Shaping a nanobody against Na(+)-translocating NADH-quinone reductase subunit B

This site mixes greasy side chains with acids, bases and exposed backbone, spread across strands and loops. A binder must cover the nonpolar parts without stranding the polar groups beside them. The target comes from Pseudoalteromonadaceae, and the sequence may be just one domain. Every structure and outcome here is a computed prediction, and none is measured.

Target: MKHRLSHLNFNDIEIPEVNIHSFEMGDYLLEVDYNDHKGYVFDDQDNIVKFRNVTQVKEALNECRVKHAYLVHQSAYDEMCGGAEGNSSELKIELNFKH

Starting nanobody: QVQLVQSGGGLVQAGGSLRLSCAASVRMSYILVIGWYRQAPGKQRELVADIVSPGSKDYADSGKGRFTISRDNAKNTVYLQMNRLKPEDTAVYYCHADLSSLVGNSAWGQGTQVTVSS

Co-folded model of the target and the binder:
Amino acid sequence: MKHRLSHLNFNDIEIPEVNIHSFEMGDYLLEVDYNDHKGYVFDDQDNIVKFRNVTQVKEALNECRVKHAYLVHQSAYDEMCGGAEGNSSELKIELNFKH
Amino acid sequence: QVQLVQSGGGLVQAGGSLRLSCAASVRMSYILVIGWYRQAPGKQRELVADIVSPGSKDYADSGKGRFTISRDNAKNTVYLQMNRLKPEDTAVYYCHADLSSLVGNSAWGQGTQVTVSS
């Protein structure tokens, strides 16, 4: 199930985990673990929300509370292969996502 | 401009199967999300299934357990295998992709009619 950005940024919402996926082509995608569902965040036109950097993600989530936030980058091997071979390997770095 | 060329679909009896195909004009590495939506007459378009790079799959409840999304990166093609079809699955099915900002915003396929007779 998809998360909707328009449904998340409210001061009565706490998001336990945010994962910001960094792509080498310069796109950042937002994944949230919320309401026991981990999923990517889409707009109301069914397009995935694309960010240019982490700061834009922080601004988009500036009214809700985020418990843990991570910057996630797939290994160079996974990027080259599109994740087709072997175990997915992720580099996860916790961010200071202060509101 | 990125193009999504759909194939498959048609008329099938209830309980039957169909496989939809969607071939992209660019490599899968330029596609952030690719998948399938459907729209029946008088209803809102709804997600059927998609794949978010690098490979996370999501299925709508209406087709969960009956539908399988897959992709072949070498062929730049995404498939929707639809099993145990019901009359309620009758709709126009659209392939959709969210693209890397380097190549565009999004693309839609032309749509294909799936009709499930009782």

Numbering is sequential along each chain, not by an antibody scheme. Each variant changes the nanobody and is compared with the reference, the best design so far.

What does P54N do in CDR2, where the proline rests against target Q74?

Result: It is predicted to boost binding and becomes the reference. N54 lies against target F23 and hydrogen-bonds to target Y40, while binder V52 also reaches F23 and binder G104 bonds to target K50. The amide probably helps by offering a hydrogen bond that proline's ring cannot.

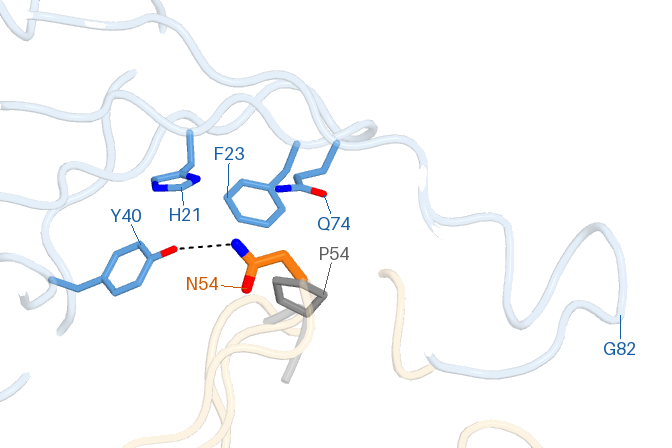
P54N near target F23, Y40 and Q74, with the old side chain gray, the new one orange and target residues blue. Here and below, any dashes link polar atoms that lie close in one sampled model; the discussion ignores those that don't recur across predictions.

How does S53N/N54P fare, given that S53 grazes target F23 and N54 contacts target F23 and Y40?

Result: It is far inferior by the score. N53 leans on F23, but P54 returns to target Q74 and gives up the Y40 bond. Undoing the earlier gain likely explains part of the drop.

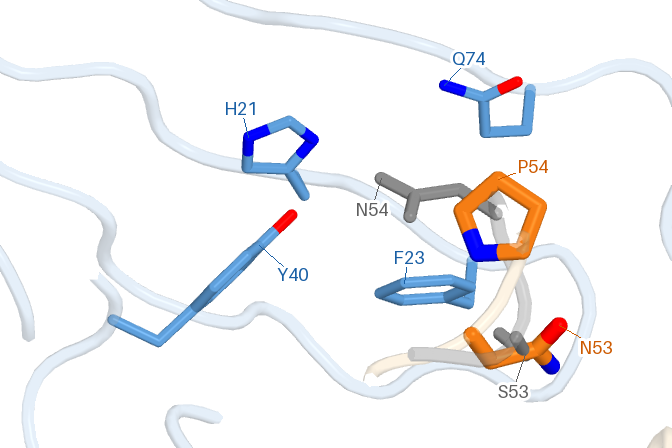
S53N/N54P beside target F23, Y40 and Q74.

V52 in CDR2 nestles against target F23 and Y40, and the backbone of G104 in CDR3 bonds to target K50. What follows from V52F/G104D?

Result: The pair is predicted to destabilize the complex greatly. F52 keeps Y40 but trades F23 for target I48, binder N54 also leaves F23, and D104 hardly meets K50. The ring may be too bulky, or the loop may need glycine's flexibility.

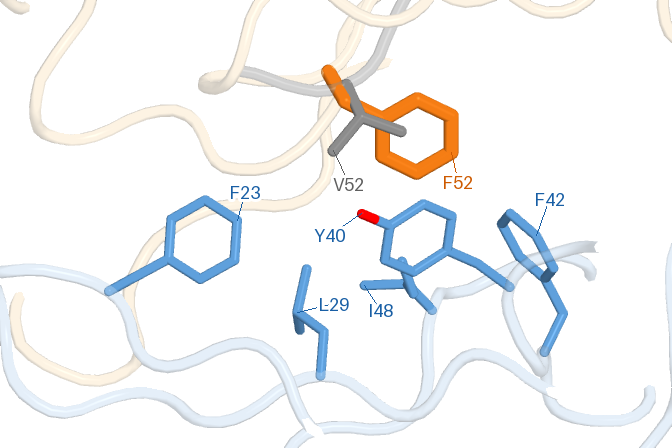
V52F among target F23, Y40 and I48.

What about M28R/D98T? M28 in CDR1 has no lasting contact, while D98 in CDR3 sits against target N47 and I48 and bonds to the I48 backbone.

Result: This variant is expected to hurt. R28 reaches target E79, and T98 touches I48 and target K50 without the backbone bond. Framework residues Y37 and R45 lose their links to target K2 and D46, suggesting a disturbance beyond the changed positions.

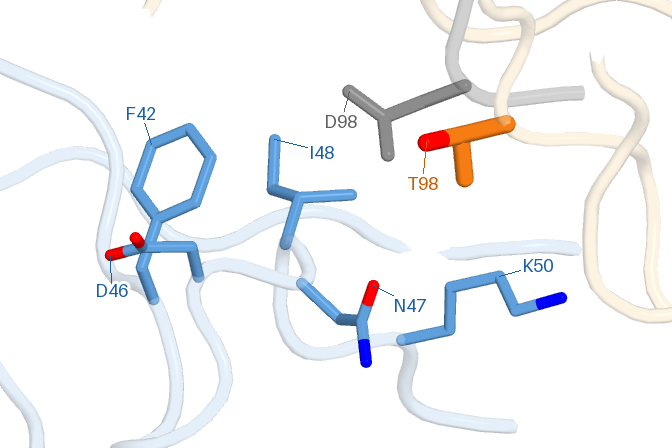
D98T near target N47, I48 and K50.

S29 in CDR1 skims target M25, and L99 in CDR3 bonds to target K50 through its backbone. What does S29R/L99D bring?

Result: Predicted binding diminishes sharply. R29 forms a salt bridge with target E24 and D99 keeps the backbone bond, but binder G104 and N105 lose theirs to K50. An acid at 99 may unsettle CDR3, though the pair leaves the cause uncertain.

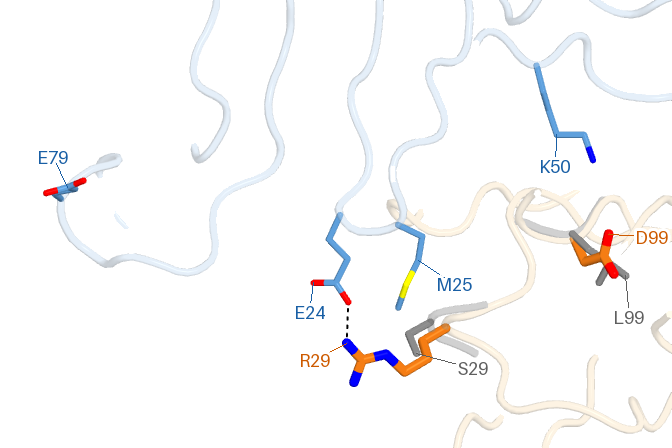
S29R/L99D with target E24, M25 and K50.

What happens with S56I, at a CDR2 serine that only brushes target Y40?

Result: It is expected to hurt badly. I56 finds no stable partner, and binder G104 loses its bond to target K50. The contacts do not explain so large a drop.

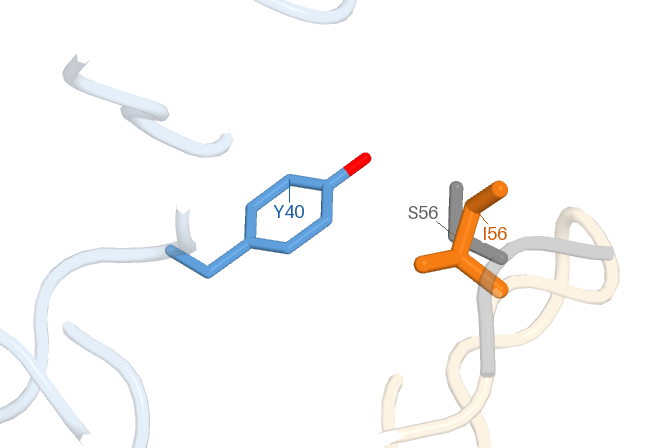
S56I beside target Y40.

How does S53N/N54Q compare, replacing the light touch of S53 on target F23 and the N54 contacts with target F23 and Y40?

Result: By the score, it is far inferior. Both new residues meet F23 and Q54 reaches target Q74, but the Y40 bond disappears, as do framework contacts with target D46. Glutamine may be too long for that bond, although N53, shared with the proline variant, could also be responsible.

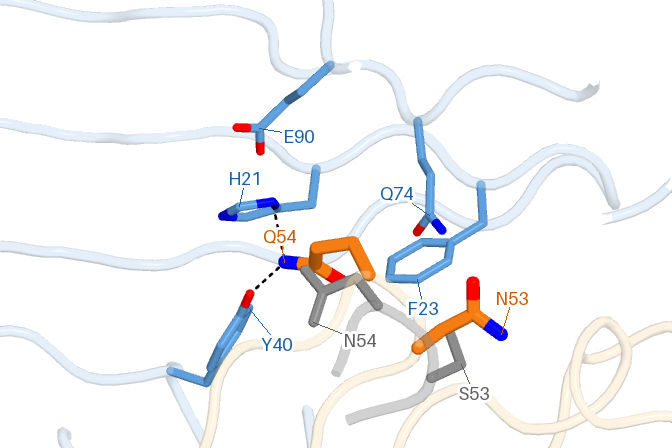
S53N/N54Q near target F23, Y40 and Q74.

In CDR3, the L99 backbone bonds to target K50 and S106 bonds to target N47. What comes of L99V/S106D?

Result: The complex is predicted to be destabilized. V99 retains its bond, while D106 swaps N47 for a salt bridge with K50. Binder G104 and N105 lose their backbone bonds to that lysine, so the new charge pair may merely displace existing interactions.

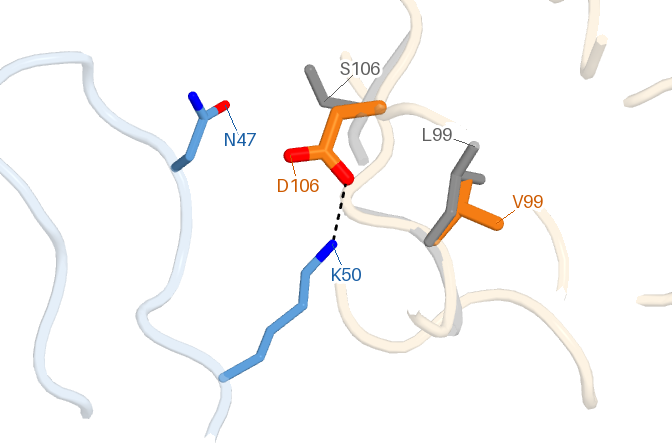
L99V/S106D with target N47 and K50.

What is the effect of D98Y/L102T, where D98 holds target N47 and I48, and L102, also in CDR3, covers target M25?

Result: The pair is predicted to diminish binding severely. Y98 lies against target F42 and I48 without the backbone bond, and T102 scarcely reaches M25. The nanobody shifts, and binder Y37 leaves target K2 and D46. Both the lost bond and the reduced nonpolar cover could contribute.

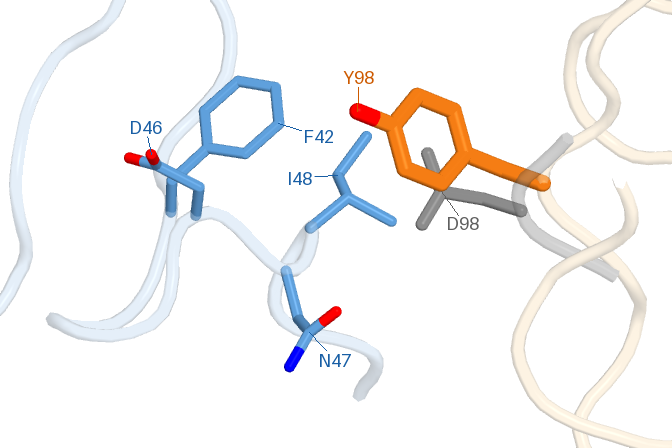
D98Y among target F42, N47 and I48.

S29 lightly touches target M25, while S101 in CDR3 bonds to target D27 through backbone and side chain. How does S29L/S101Y do?

Result: The score is essentially unchanged, and the reference stays. Binder L29 settles on M25. Y101 spreads over target G26, D27 and R52, keeping only the backbone bond to D27. Added packing may offset the lost hydrogen bonding.

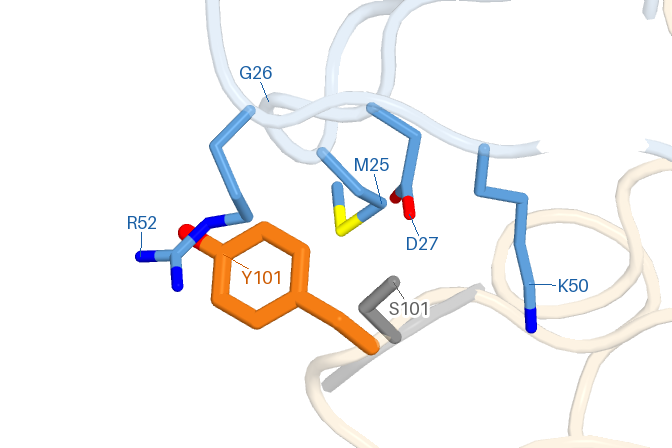
S101Y near target G26, D27 and R52.

What does D98L do alone, putting a similarly sized hydrocarbon where aspartate meets target N47 and I48?

Result: It is expected to hurt a great deal. L98 touches only target K50, and framework links to target K2 and D46 break. Leucine's side chain cannot bond to the I48 backbone, which suggests that polarity matters here.

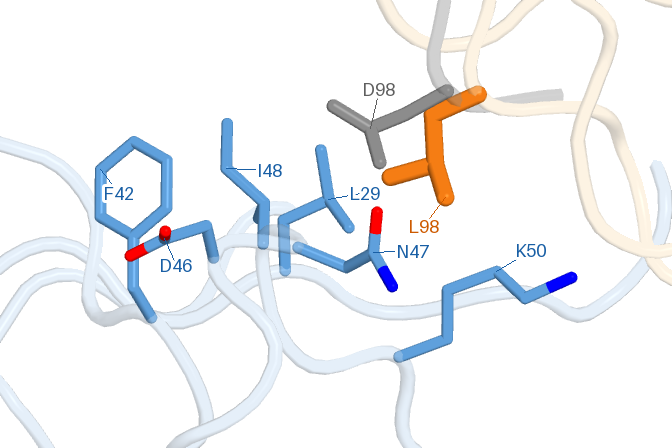
D98L with target N47, I48 and K50.

And D98E, which keeps the charge facing target N47 and I48 but adds a carbon?

Result: This is predicted to destabilize the complex heavily. E98 touches I48 without the hydrogen bond, the nanobody shifts, and framework links to target K2 and D46 go. All four replacements at 98 lose that bond, so aspartate's exact reach appears to matter as well as its polarity.

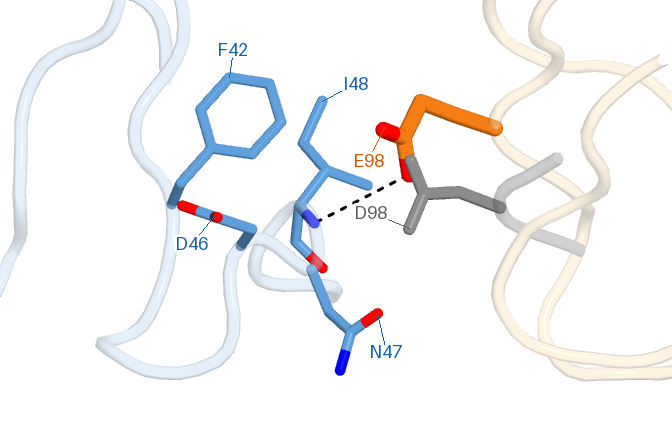
D98E beside target D46, N47 and I48.

S29 and S53 make only glancing contact with target M25 and F23, respectively. Where does S29R/S53L lead?

Result: The variant is superior by the score and becomes the reference. R29 rests on M25 and L53 on F23, although binder V52 leaves F23. Longer side chains plausibly cover these greasy residues better, but neither change can be credited alone. R29's presence here also points toward L99D as the likelier problem in S29R/L99D.

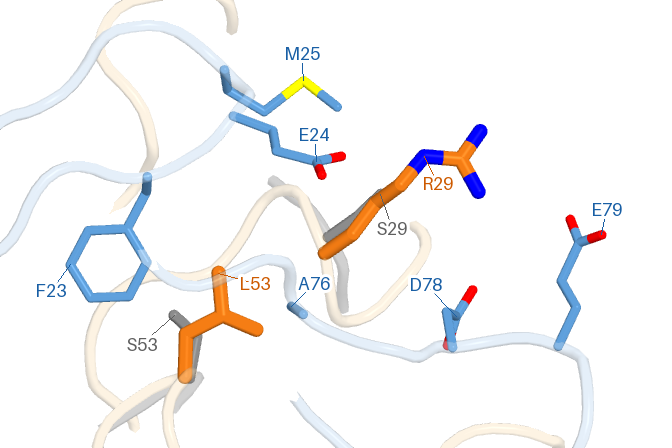
S29R/S53L near target F23, E24 and M25.

What about D50W/S100H, when D50 in CDR2 now only grazes target K2 and F42, and S100 in CDR3 bonds to target D27?

Result: A large loss of binding is predicted. W50 meets target Y40, and H100 touches target M25 and bonds to D27 and the target E24 backbone. However, binder Y37, L47 and H96 lose contacts with target D46, K2 and N47, respectively. The added bulk may pry that side of the interface apart.

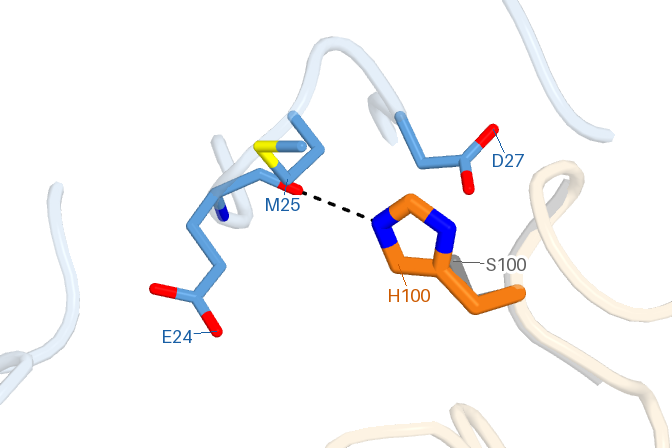
S100H with target E24, M25 and D27.

How does L99P/S100A fare, altering neighbors that bond to target K50 by the backbone and target D27 by the side chain?

Result: It is predicted to stabilize the complex and becomes the reference. P99 keeps the K50 bond, A100 and binder V103 meet target M25, and binder L32 gains target F23. Several hydrogen bonds vanish, including those from binder G104 and N105 to K50. Proline may stiffen the loop while alanine adds nonpolar contact, but their effects are not separated.

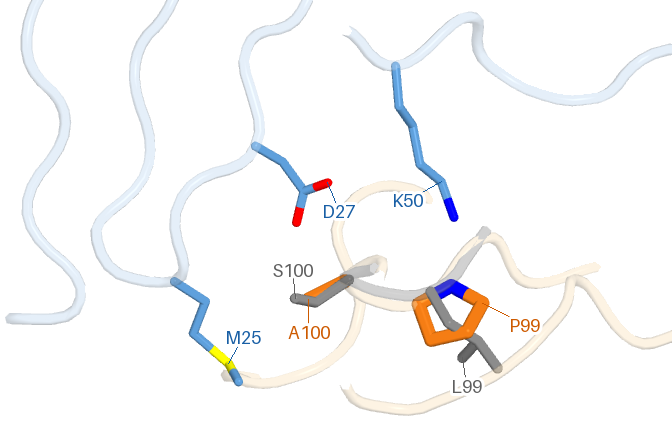
L99P/S100A beside target M25, D27 and K50.

L32 in CDR1 sits among target F23, D27, L29 and K50, while D58 in CDR2 just brushes target H37. What does L32S/D58G do?

Result: It is far inferior by the score, and no reliable binding position emerges, so new contacts cannot be assigned. Losing the well-surrounded leucine is the likelier cause, though glycine could also loosen CDR2.

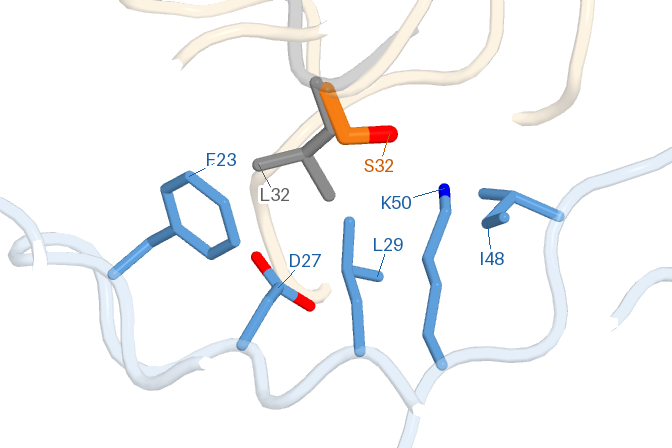
L32S, with the variant laid onto the reference's pose, near target F23, D27, L29 and K50.

The best design overall carries S29R/S53L/P54N/L99P/S100A. It is far superior to the start by the score, and its interface is predicted with confidence.

Final nanobody: QVQLVQSGGGLVQAGGSLRLSCAASVRMRYILVIGWYRQAPGKQRELVADIVLNGSKDYADSGKGRFTISRDNAKNTVYLQMNRLKPEDTAVYYCHADPASLVGNSAWGQGTQVTVSS

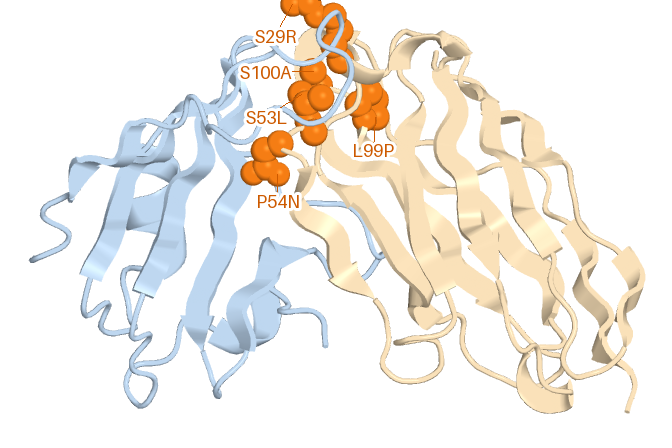
The whole final complex, with the target pale blue, the binder pale orange and side chains that differ from the start as orange spheres.

The predictions favor nonpolar cover for target F23 and M25, supplied by binder L32 and L53 on the former and Y30, A100, L102 and V103 on the latter. They also favor short, well-placed polar side chains, above all binder N54 bonding to target Y40 and binder D98 bonding to the target I48 backbone. Binder P99 holds target K50 through its backbone, S101 pairs with target D27, and framework Y37 and R45 hold target K2 and D46.

The predictions argue against replacing binder D98, even with glutamate, or putting isoleucine at 56. Less certainly, because the changes come in pairs, they disfavor large rings at binder positions 50 and 52, shrinking L32, asparagine at 53 and extra acids in CDR3. A new salt bridge is not by itself a sign of stronger predicted binding.